Biochemist: The target is the late competence development protein ComFB from Desulfovibrionaceae: MTQQTLIIRGIDVGMIKNRNESRVAELLPQLMEEHYVDFIFDPLDIQDIYALSLNLIPAHYAQKGSIVLSDRLSDFEIRSRIRDAIERVLDNPTRADRS

The starting design is a 94-residue minibinder: SRERVARAIEALRDQFAEFARQFPDPDTQRAIELAAESMLYILQRAVENGQSAERFERRMQRALKMYAEEPPELAPIFQELRDIVWDAYAELAQ

This is the structural model for those sequences.
């Protein structure tokens, strides 16, 4: 499959990304290794946790060369939101209980 | 009933918000709010789904371990939150 670009009135806006994407992608594996080492996460679990984490964290978009005046959230807060996402996905009724 | 559980959760949320305001450092207040919300979620799911005390304890221990590690000086605070939430579980799960 090819990557689809986002074009508005001839302008490519596909480079406008939620800056929390890279933070979640970096911190989620660390949390799993540190606090969920005994859990098995299939590929759909990883995708669900990533998406839910981004939904729980206030979005942070910026245009290249622009200054976003809102404060960057601490790693503590980002990790807390990721943990909440993990716990919610683990409560998914379609998965076997993992004691 | 679900209504009784929801009221108990909201009362605890208010109690933890008031407790957090007793600390002058805004980072400490925020950390307490985040930990409290995580623990209250675990409580609500455990009571609503009839989870065993053993499973509830394991989930709470995991939460406490994460919050007490960074920063470790707040561990007594998070332990107090855990103890309060545990007492609520014992009452609500009857």
């Amino acid at each position: 499959m090819t990557q689809q670009t986002l074009i508005i009135r001839g302008i490519d806006v596909g480079m406008i990304k939620n800056r929390n994407e890279s933070r979640v992608a970096e911190l989620l594996p660390q949390l799993m290794e540190e606090h969920y080492v005994d859990f098995i996460f299939d590929p759909l679990d990883i995708q669900d946790i990533y998406a839910l984490s981004l939904n729980l964290i206030p979005a942070h978009y910026a245009q290249k060369g622009s200054i976003v005046l809102s404060d960057r959230l601490s790693d503590f807060e980002i990790r807390s939101r990721i943990r909440d996402a993990i716990e919610r996905v683990l409560d998914n009724p379609t998965r076997a209980d993992r004691s | 009933s679900r209504e009784r559980v929801a009221r108990a959760i909201e009362a605890l949320r208010d109690q933890f918000a008031e407790f957090a305001r007793q600390f002058p450092d805004p980072d400490t207040q925020r950390a307490i709010e985040l930990a409290a919300e995580s623990m209250l979620y675990i409580l609500q799911r455990a009571v609503e789904n009839g989870q065993s005390a053993e499973r509830f304890e394991r989930r709470m221990q995991r939460a406490l371990k994460m919050y007490a590690e960074e920063p470790p000086e707040l561990a007594p605070i998070f332990q107090e939150l855990r103890d309060i939430v545990w007492d609520a579980y014992a009452e609500l799960a009857q």

Where do they meet?

Structural biologist: Binder helices 2 and 3 lie against a mostly helical site. The target offers the rings of H35, Y36, F39 and F76, and a heavily charged stretch from E77 to D91. All structures and outcomes here come from prediction, with nothing measured experimentally. Each variant is built on and compared with the reference, the best design so far.

Biochemist: What happens with the binder mutations A31L/L34F/Y41R?

Structural biologist: On helix 2, A31 touches target F76, L34 lies against target F76, E77 and S80, and Y41 meets target E87, R88 and D91. The modelled interface deteriorates sharply. No reliable binding arrangement emerges; larger side chains may crowd target F76, though the mutations cannot be separated.

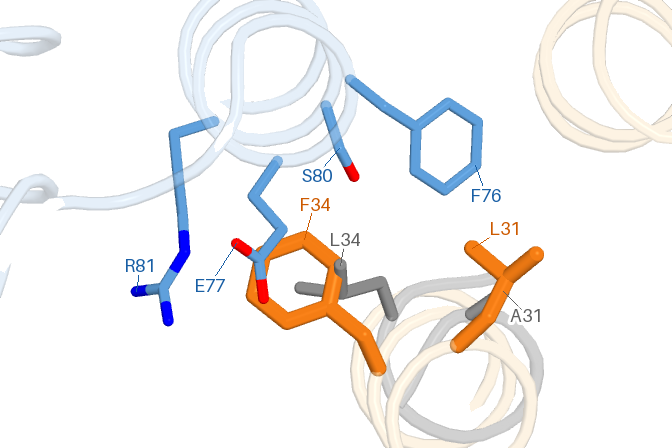
L34F and A31L near target F76, E77 and S80, with old side chains gray, new ones orange and target residues blue. Here and below, any dashes link polar atoms that lie close in one sampled model; the discussion ignores those that don't recur across predictions.

Biochemist: And M66R/E69D, on helix 3?

Structural biologist: M66 rests against target H35 and R83, while E69 grazes that histidine. This comes out far behind in the prediction, with no dependable placement. An arginine beside target R83 might be repelled.

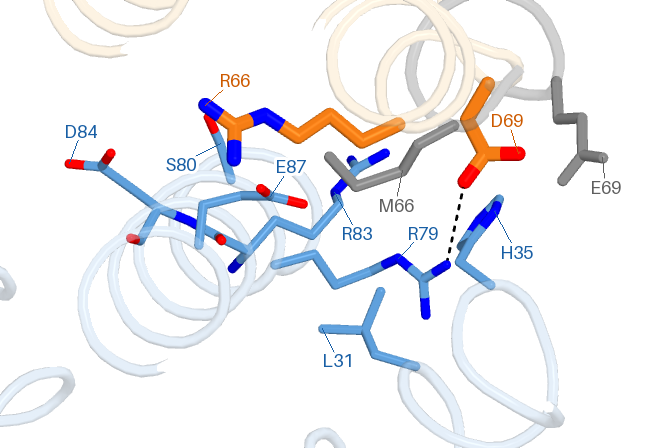
M66R and E69D with target H35, R79 and R83.

Biochemist: What about R59E/R62L/E69F?

Structural biologist: Besides E69, this replaces R59, salt-bridged to target E87 and D91, and R62, which pairs with target E87 and leans on target Y36 and F39. Predicted affinity decreases steeply. The binder's position becomes uncertain, plausibly because the target's acids lose positive partners.

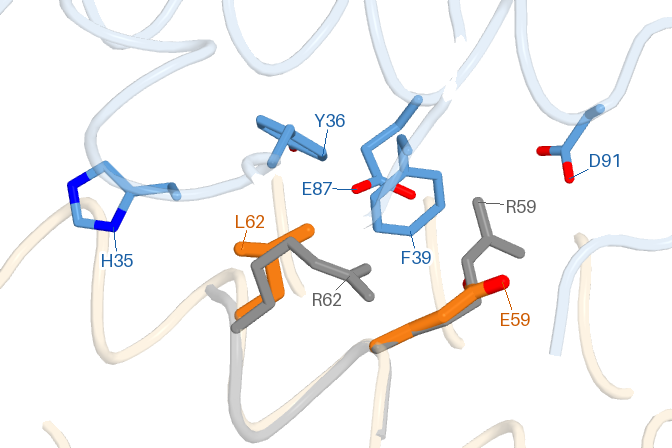
R62L and R59E, overlaid on the reference pose, near target Y36, F39, E87 and D91.

Biochemist: How does Q51Y/R62I fare?

Structural biologist: Loop residue Q51 only brushes target D91, whereas R62 has its salt bridge and aromatic neighbours. The modelled interface deteriorates greatly, leaving no trustworthy contacts to read. Isoleucine can pack against rings but cannot pair with target E87, a possible cause.

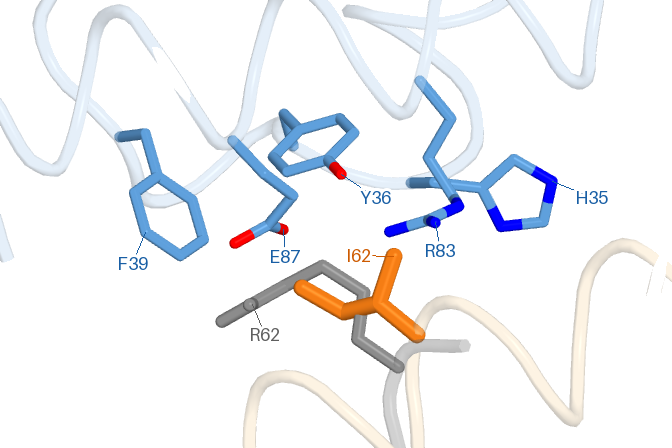
R62I beside target Y36, F39 and E87.

Biochemist: And R58Q/R62H?

Structural biologist: R58, on helix 3, just reaches target S99, and R62 spans target Y36, F39 and E87. The variant falls far behind in the prediction and has no settled position. Histidine, shorter and mostly neutral, probably cannot substitute for arginine's reach and charge.

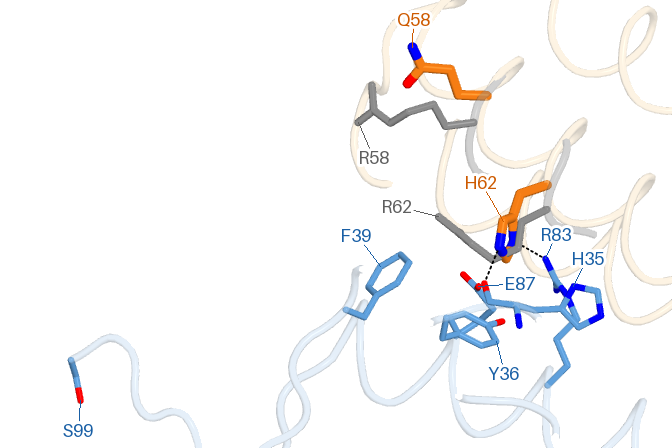
R62H and R58Q with target Y36, F39, E87 and S99.

Biochemist: What does L34I/P71E do?

Structural biologist: L34 contacts target F76, E77 and S80, and loop residue P71 skims that phenylalanine. Predicted affinity decreases. I34 loses target S80, although binder E71 and E70 now lie against target F76. Binder Y41 shifts its hydrogen bond from target D91 to R88, and binder Q51 bonds to that aspartate. Isoleucine's branching near the backbone may fit less well.

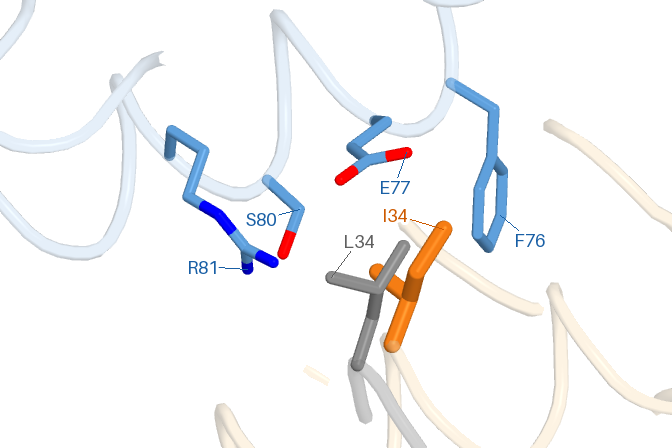
L34I against target F76, E77 and S80.

Biochemist: What about R58Y/A63M?

Structural biologist: Both helix 3 residues make marginal contact, R58 with target S99 and A63 with target R83. The variant comes out behind in the prediction. Yet Y58 hydrogen-bonds to target D38, binder M63 and Y67 engage target R83, and binder M66 reaches target Y36. These gains do not explain the result.

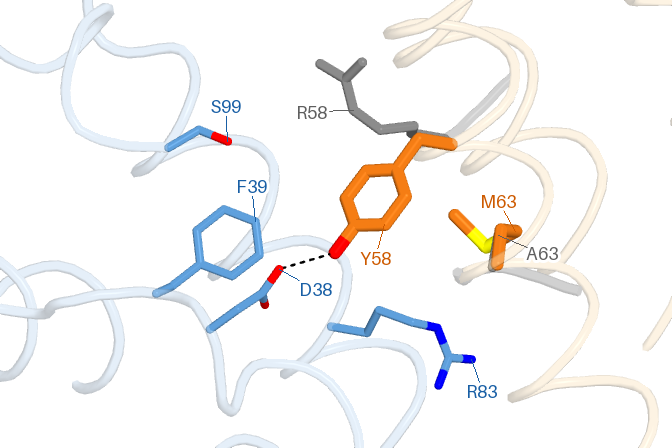
R58Y and A63M near target D38, R83 and S99.

Biochemist: And L34F/E69D?

Structural biologist: L34 sits against target F76, E77 and S80, with E69 at the edge of target H35. The modelled interface deteriorates severely, and the docking is unreliable. Phenylalanine may be too bulky here, but both mutations appear in earlier variants that fare as badly, so either could be responsible.

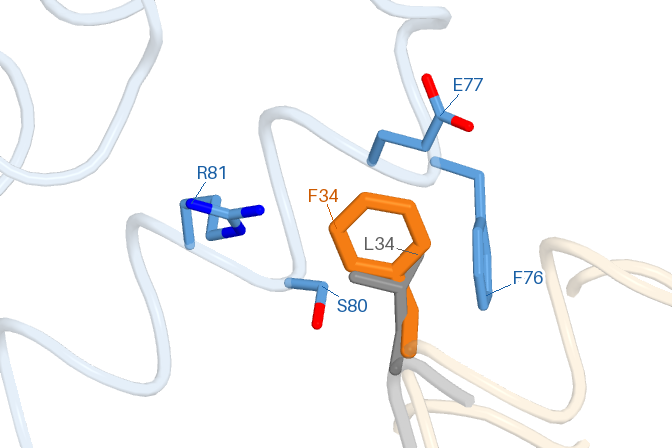
L34F beside target F76, E77 and S80.

Biochemist: How about L34I/E70D?

Structural biologist: This changes the same leucine and loop residue E70, which forms a salt bridge with target R79. Predicted affinity decreases. D70 keeps the bridge, while I34 again loses target S80, suggesting that leucine's shape suits this spot better.

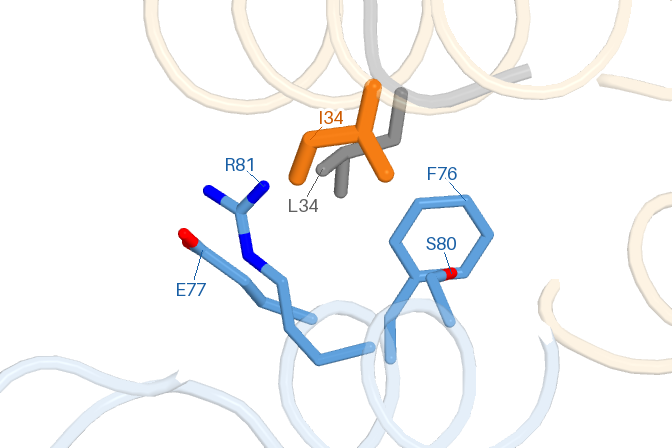
L34I with target F76, E77, S80 and R81.

Biochemist: What comes of R45Y/R55K/R62L?

Structural biologist: R45 on helix 2 touches target D91, R55 on helix 3 salt-bridges to it, and R62 pairs with target E87. The variant lands far behind in the prediction, without a credible pose. Every replacement of R62 shares this outcome, which implicates that arginine, although it never changes alone.

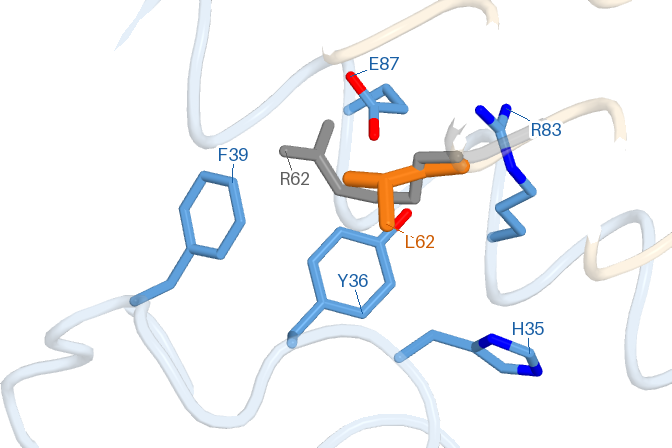
R62L near target Y36, F39 and E87.

Biochemist: And R30L/Q51A?

Structural biologist: R30, on helix 2, pairs with target E77 while sitting near the like charge of target R81. Q51 grazes target D91. The modelled interface deteriorates. L30 scarcely reaches target E77 and A51 makes no lasting contact, so losing the salt bridge may outweigh any relief from repulsion.

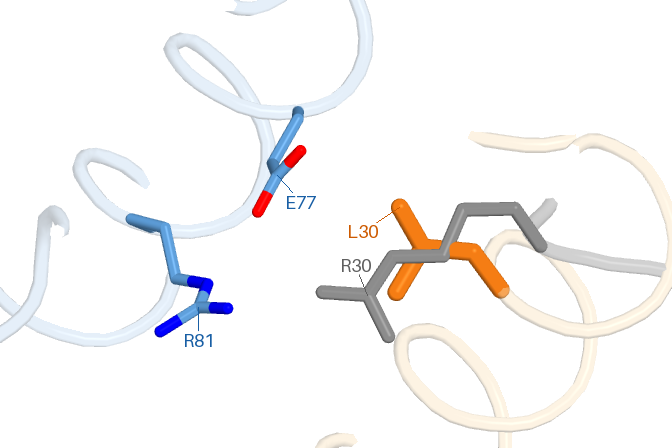
R30L beside target E77 and R81.

Biochemist: What does M66F/Y89F do?

Structural biologist: M66 touches target H35 and R83; Y89, on helix 4, has no consistent target contact. The modelled interface improves, and this becomes the reference. F66 nestles among target L31, H35, F76, R79, S80 and R83, and binder S38 gains a hydrogen bond to target R83. F89 stays out of contact, so the ring filling that pocket is the likelier cause, though it is not tested alone.

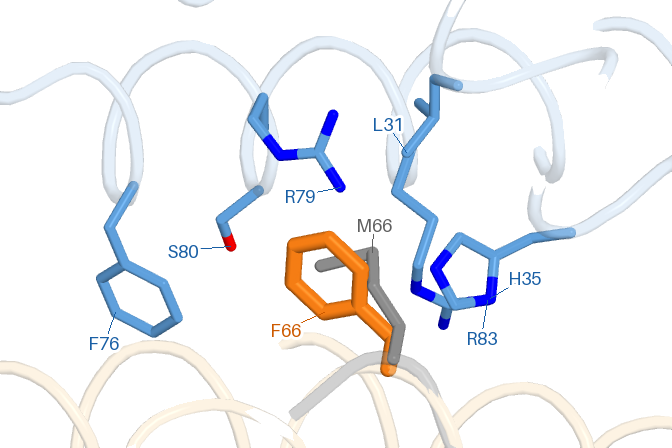
M66F among target L31, H35, F76, R79, S80 and R83.

Biochemist: From there, what about R55Q/F66W?

Structural biologist: R55 salt-bridges to target D91, and F66 occupies the pocket between target H35 and F76. Predicted affinity decreases sharply, with no convincing placement. Tryptophan may overfill the pocket, glutamine gives up the charge pairing, and either could matter.

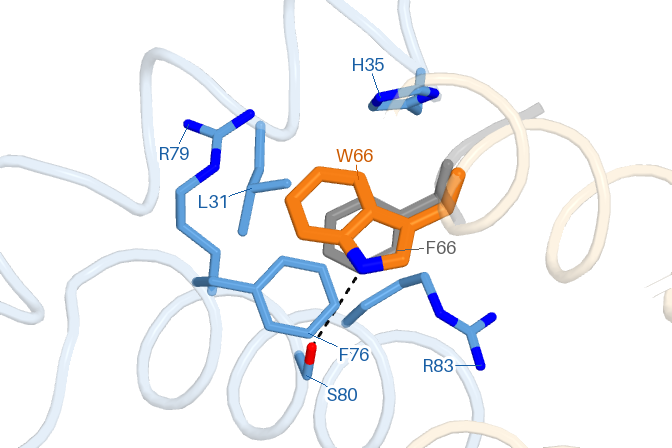
F66W with target L31, H35, F76 and R83.

Biochemist: And Y41D/N49Q/R59A?

Structural biologist: Y41 lies against target E87 and R88 and hydrogen-bonds to target D91. N49, on helix 2, has no stable contact, and R59 bridges to both those acids. The variant comes out ahead in the prediction and becomes the reference, retaining M66F/Y89F. D41 forms a salt bridge with target R88, Q49 hydrogen-bonds to the backbone of target D91, and A59 hardly reaches target E87. Binder Q51 also bonds to target D91, while binder R45 settles against target R88 despite their like charges. The new polar pairings may more than repay the lost bridges, but no single mutation can take the credit.

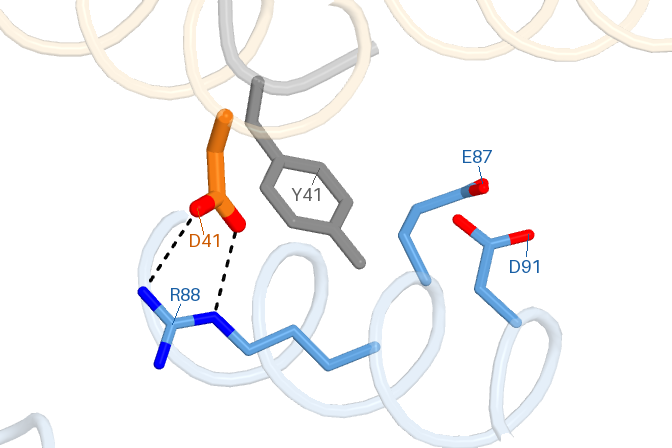
Y41D near target E87, R88 and D91.

Biochemist: How does D41P/A63R fare?

Structural biologist: D41 pairs with target R88, and A63 lightly touches target R83. The modelled interface deteriorates drastically, and the binder cannot be placed reliably. Proline removes the charge and may distort helix 2, while arginine could crowd and repel target R83.

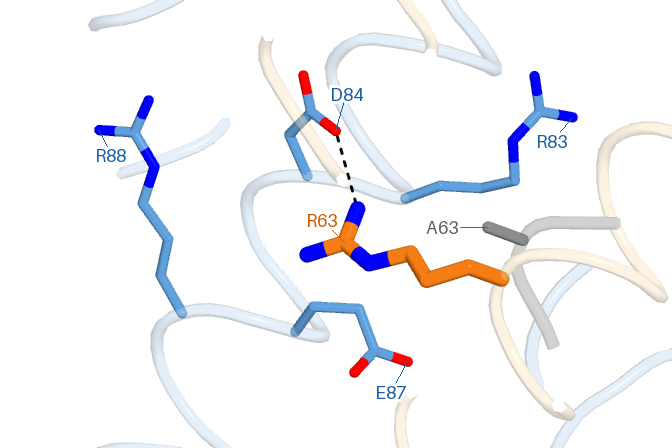
A63R beside target R83, D84, E87 and R88.

Biochemist: What about R30D/Y67I?

Structural biologist: R30 pairs with target E77. Y67, on helix 3, rests on target F76 and hydrogen-bonds to target S80. Predicted affinity decreases greatly. Neither new residue holds a target contact. Binder A31 loses target F76, although binder E70 gains it, and binder K65 loses its hydrogen bonds to target H35 and the E34 backbone. Removing both the salt bridge and the ring probably loosens this end of the interface.

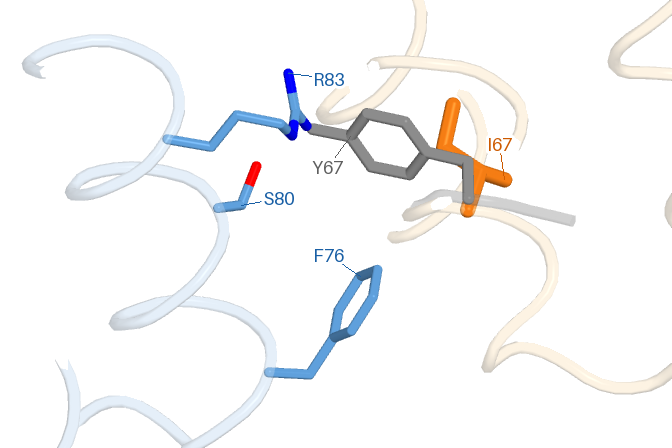
Y67I with target F76, S80 and R83.

Biochemist: And I42L/P76G/L81F?

Structural biologist: I42, on helix 2, brushes target R83; binder P76 and L81, on helix 4, make no sustained target contact. Predicted affinity is essentially unchanged, so the reference stays. L42 now meets target E87 and binder E70 meets target F76, but this extra packing apparently adds little.

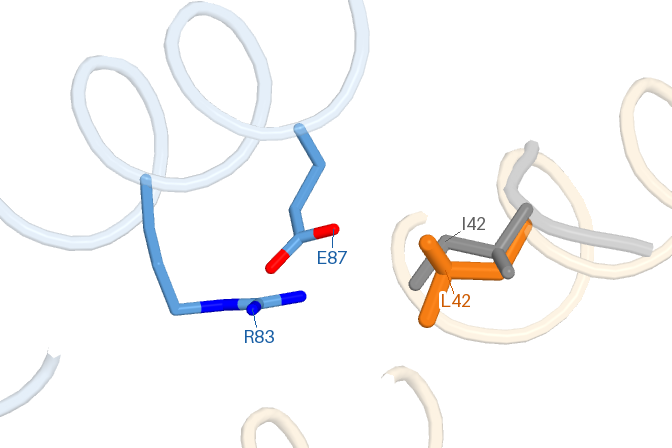
I42L near target R83 and E87.

Biochemist: What happens with A63S/Y67F?

Structural biologist: A63 is just within reach of target R83, and Y67 contacts target F76 and S80. The variant comes out about level in the prediction and is not carried forward. S63 hydrogen-bonds to target R83, binder I42 gains target E87, and F67 keeps target F76 without the bond to S80. The ring may matter more than its hydroxyl, or the new contacts may compensate.

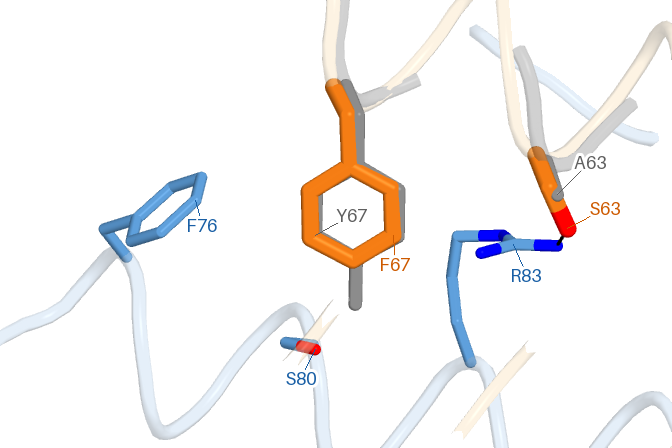
Y67F and A63S beside target F76, S80 and R83.

Biochemist: And R45W/A63T?

Structural biologist: R45 lies along target R88 and salt-bridges to target D91, while A63 skims target R83. The modelled interface deteriorates sharply. W45 touches target D91 and bonds to its backbone, T63 bonds to target R83, and binder I42 reaches target E87. However, the salt bridge disappears, as do the hydrogen bonds from binder Q49 and K65. The bulkier residues may shift the binder enough to disturb both ends of the site.

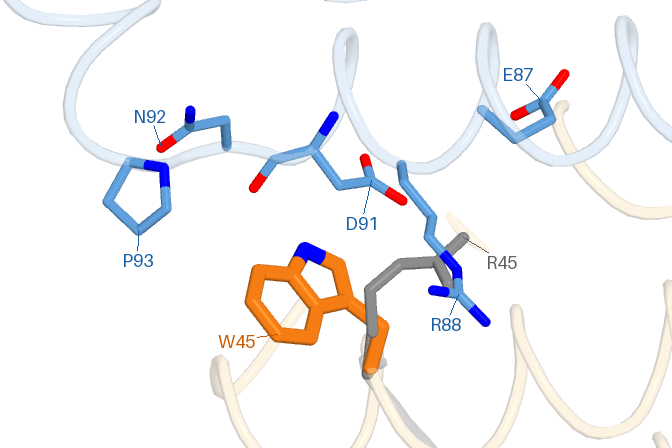
R45W with target E87, R88, D91 and N92.

Biochemist: Which design is best overall?

Structural biologist: The one carrying Y41D/N49Q/R59A/M66F/Y89F, which comes out far ahead of the start in the prediction and has a confidently modelled interface: SRERVARAIEALRDQFAEFARQFPDPDTQRAIELAAESMLDILQRAVEQGQSAERFERAMQRALKFYAEEPPELAPIFQELRDIVWDAFAELAQ

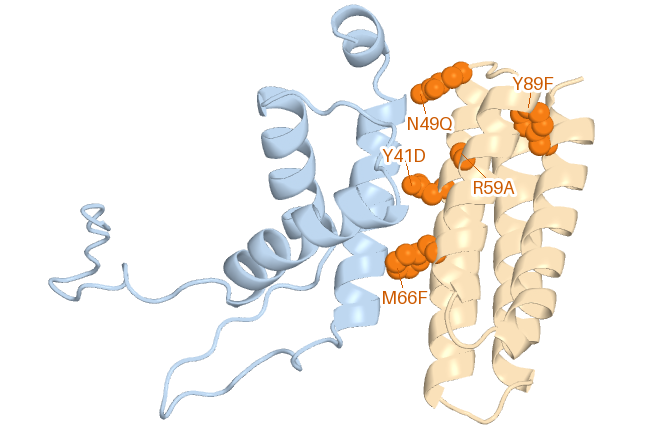
The final complex, with the target pale blue, the binder pale orange and side chains that differ from the start as orange spheres.

Biochemist: So what does this target want from a binder?

Structural biologist: The predictions favor hydrophobic packing around target F76, flanked by matched charges. On the binder, that means phenylalanine at 66 for the pocket between target H35 and F76, alanine at 31, leucine at 34 and an aromatic ring at 67.

They also favor binder arginines at 30 for target E77, at 62 for target E87 and the nearby rings, and at 45 and 55 for target D91. Binder acids at 41 and 70 answer target R88 and R79, while binder S38, Q49, Q51 and K65 supply hydrogen bonds.

Because the mutations come in groups, the cautions are inferences: avoid replacing binder R62, or placing isoleucine or phenylalanine at 34, arginine or tryptophan at 66, proline at 41, or anything larger than serine at 63. Added contacts alone do not ensure higher predicted affinity.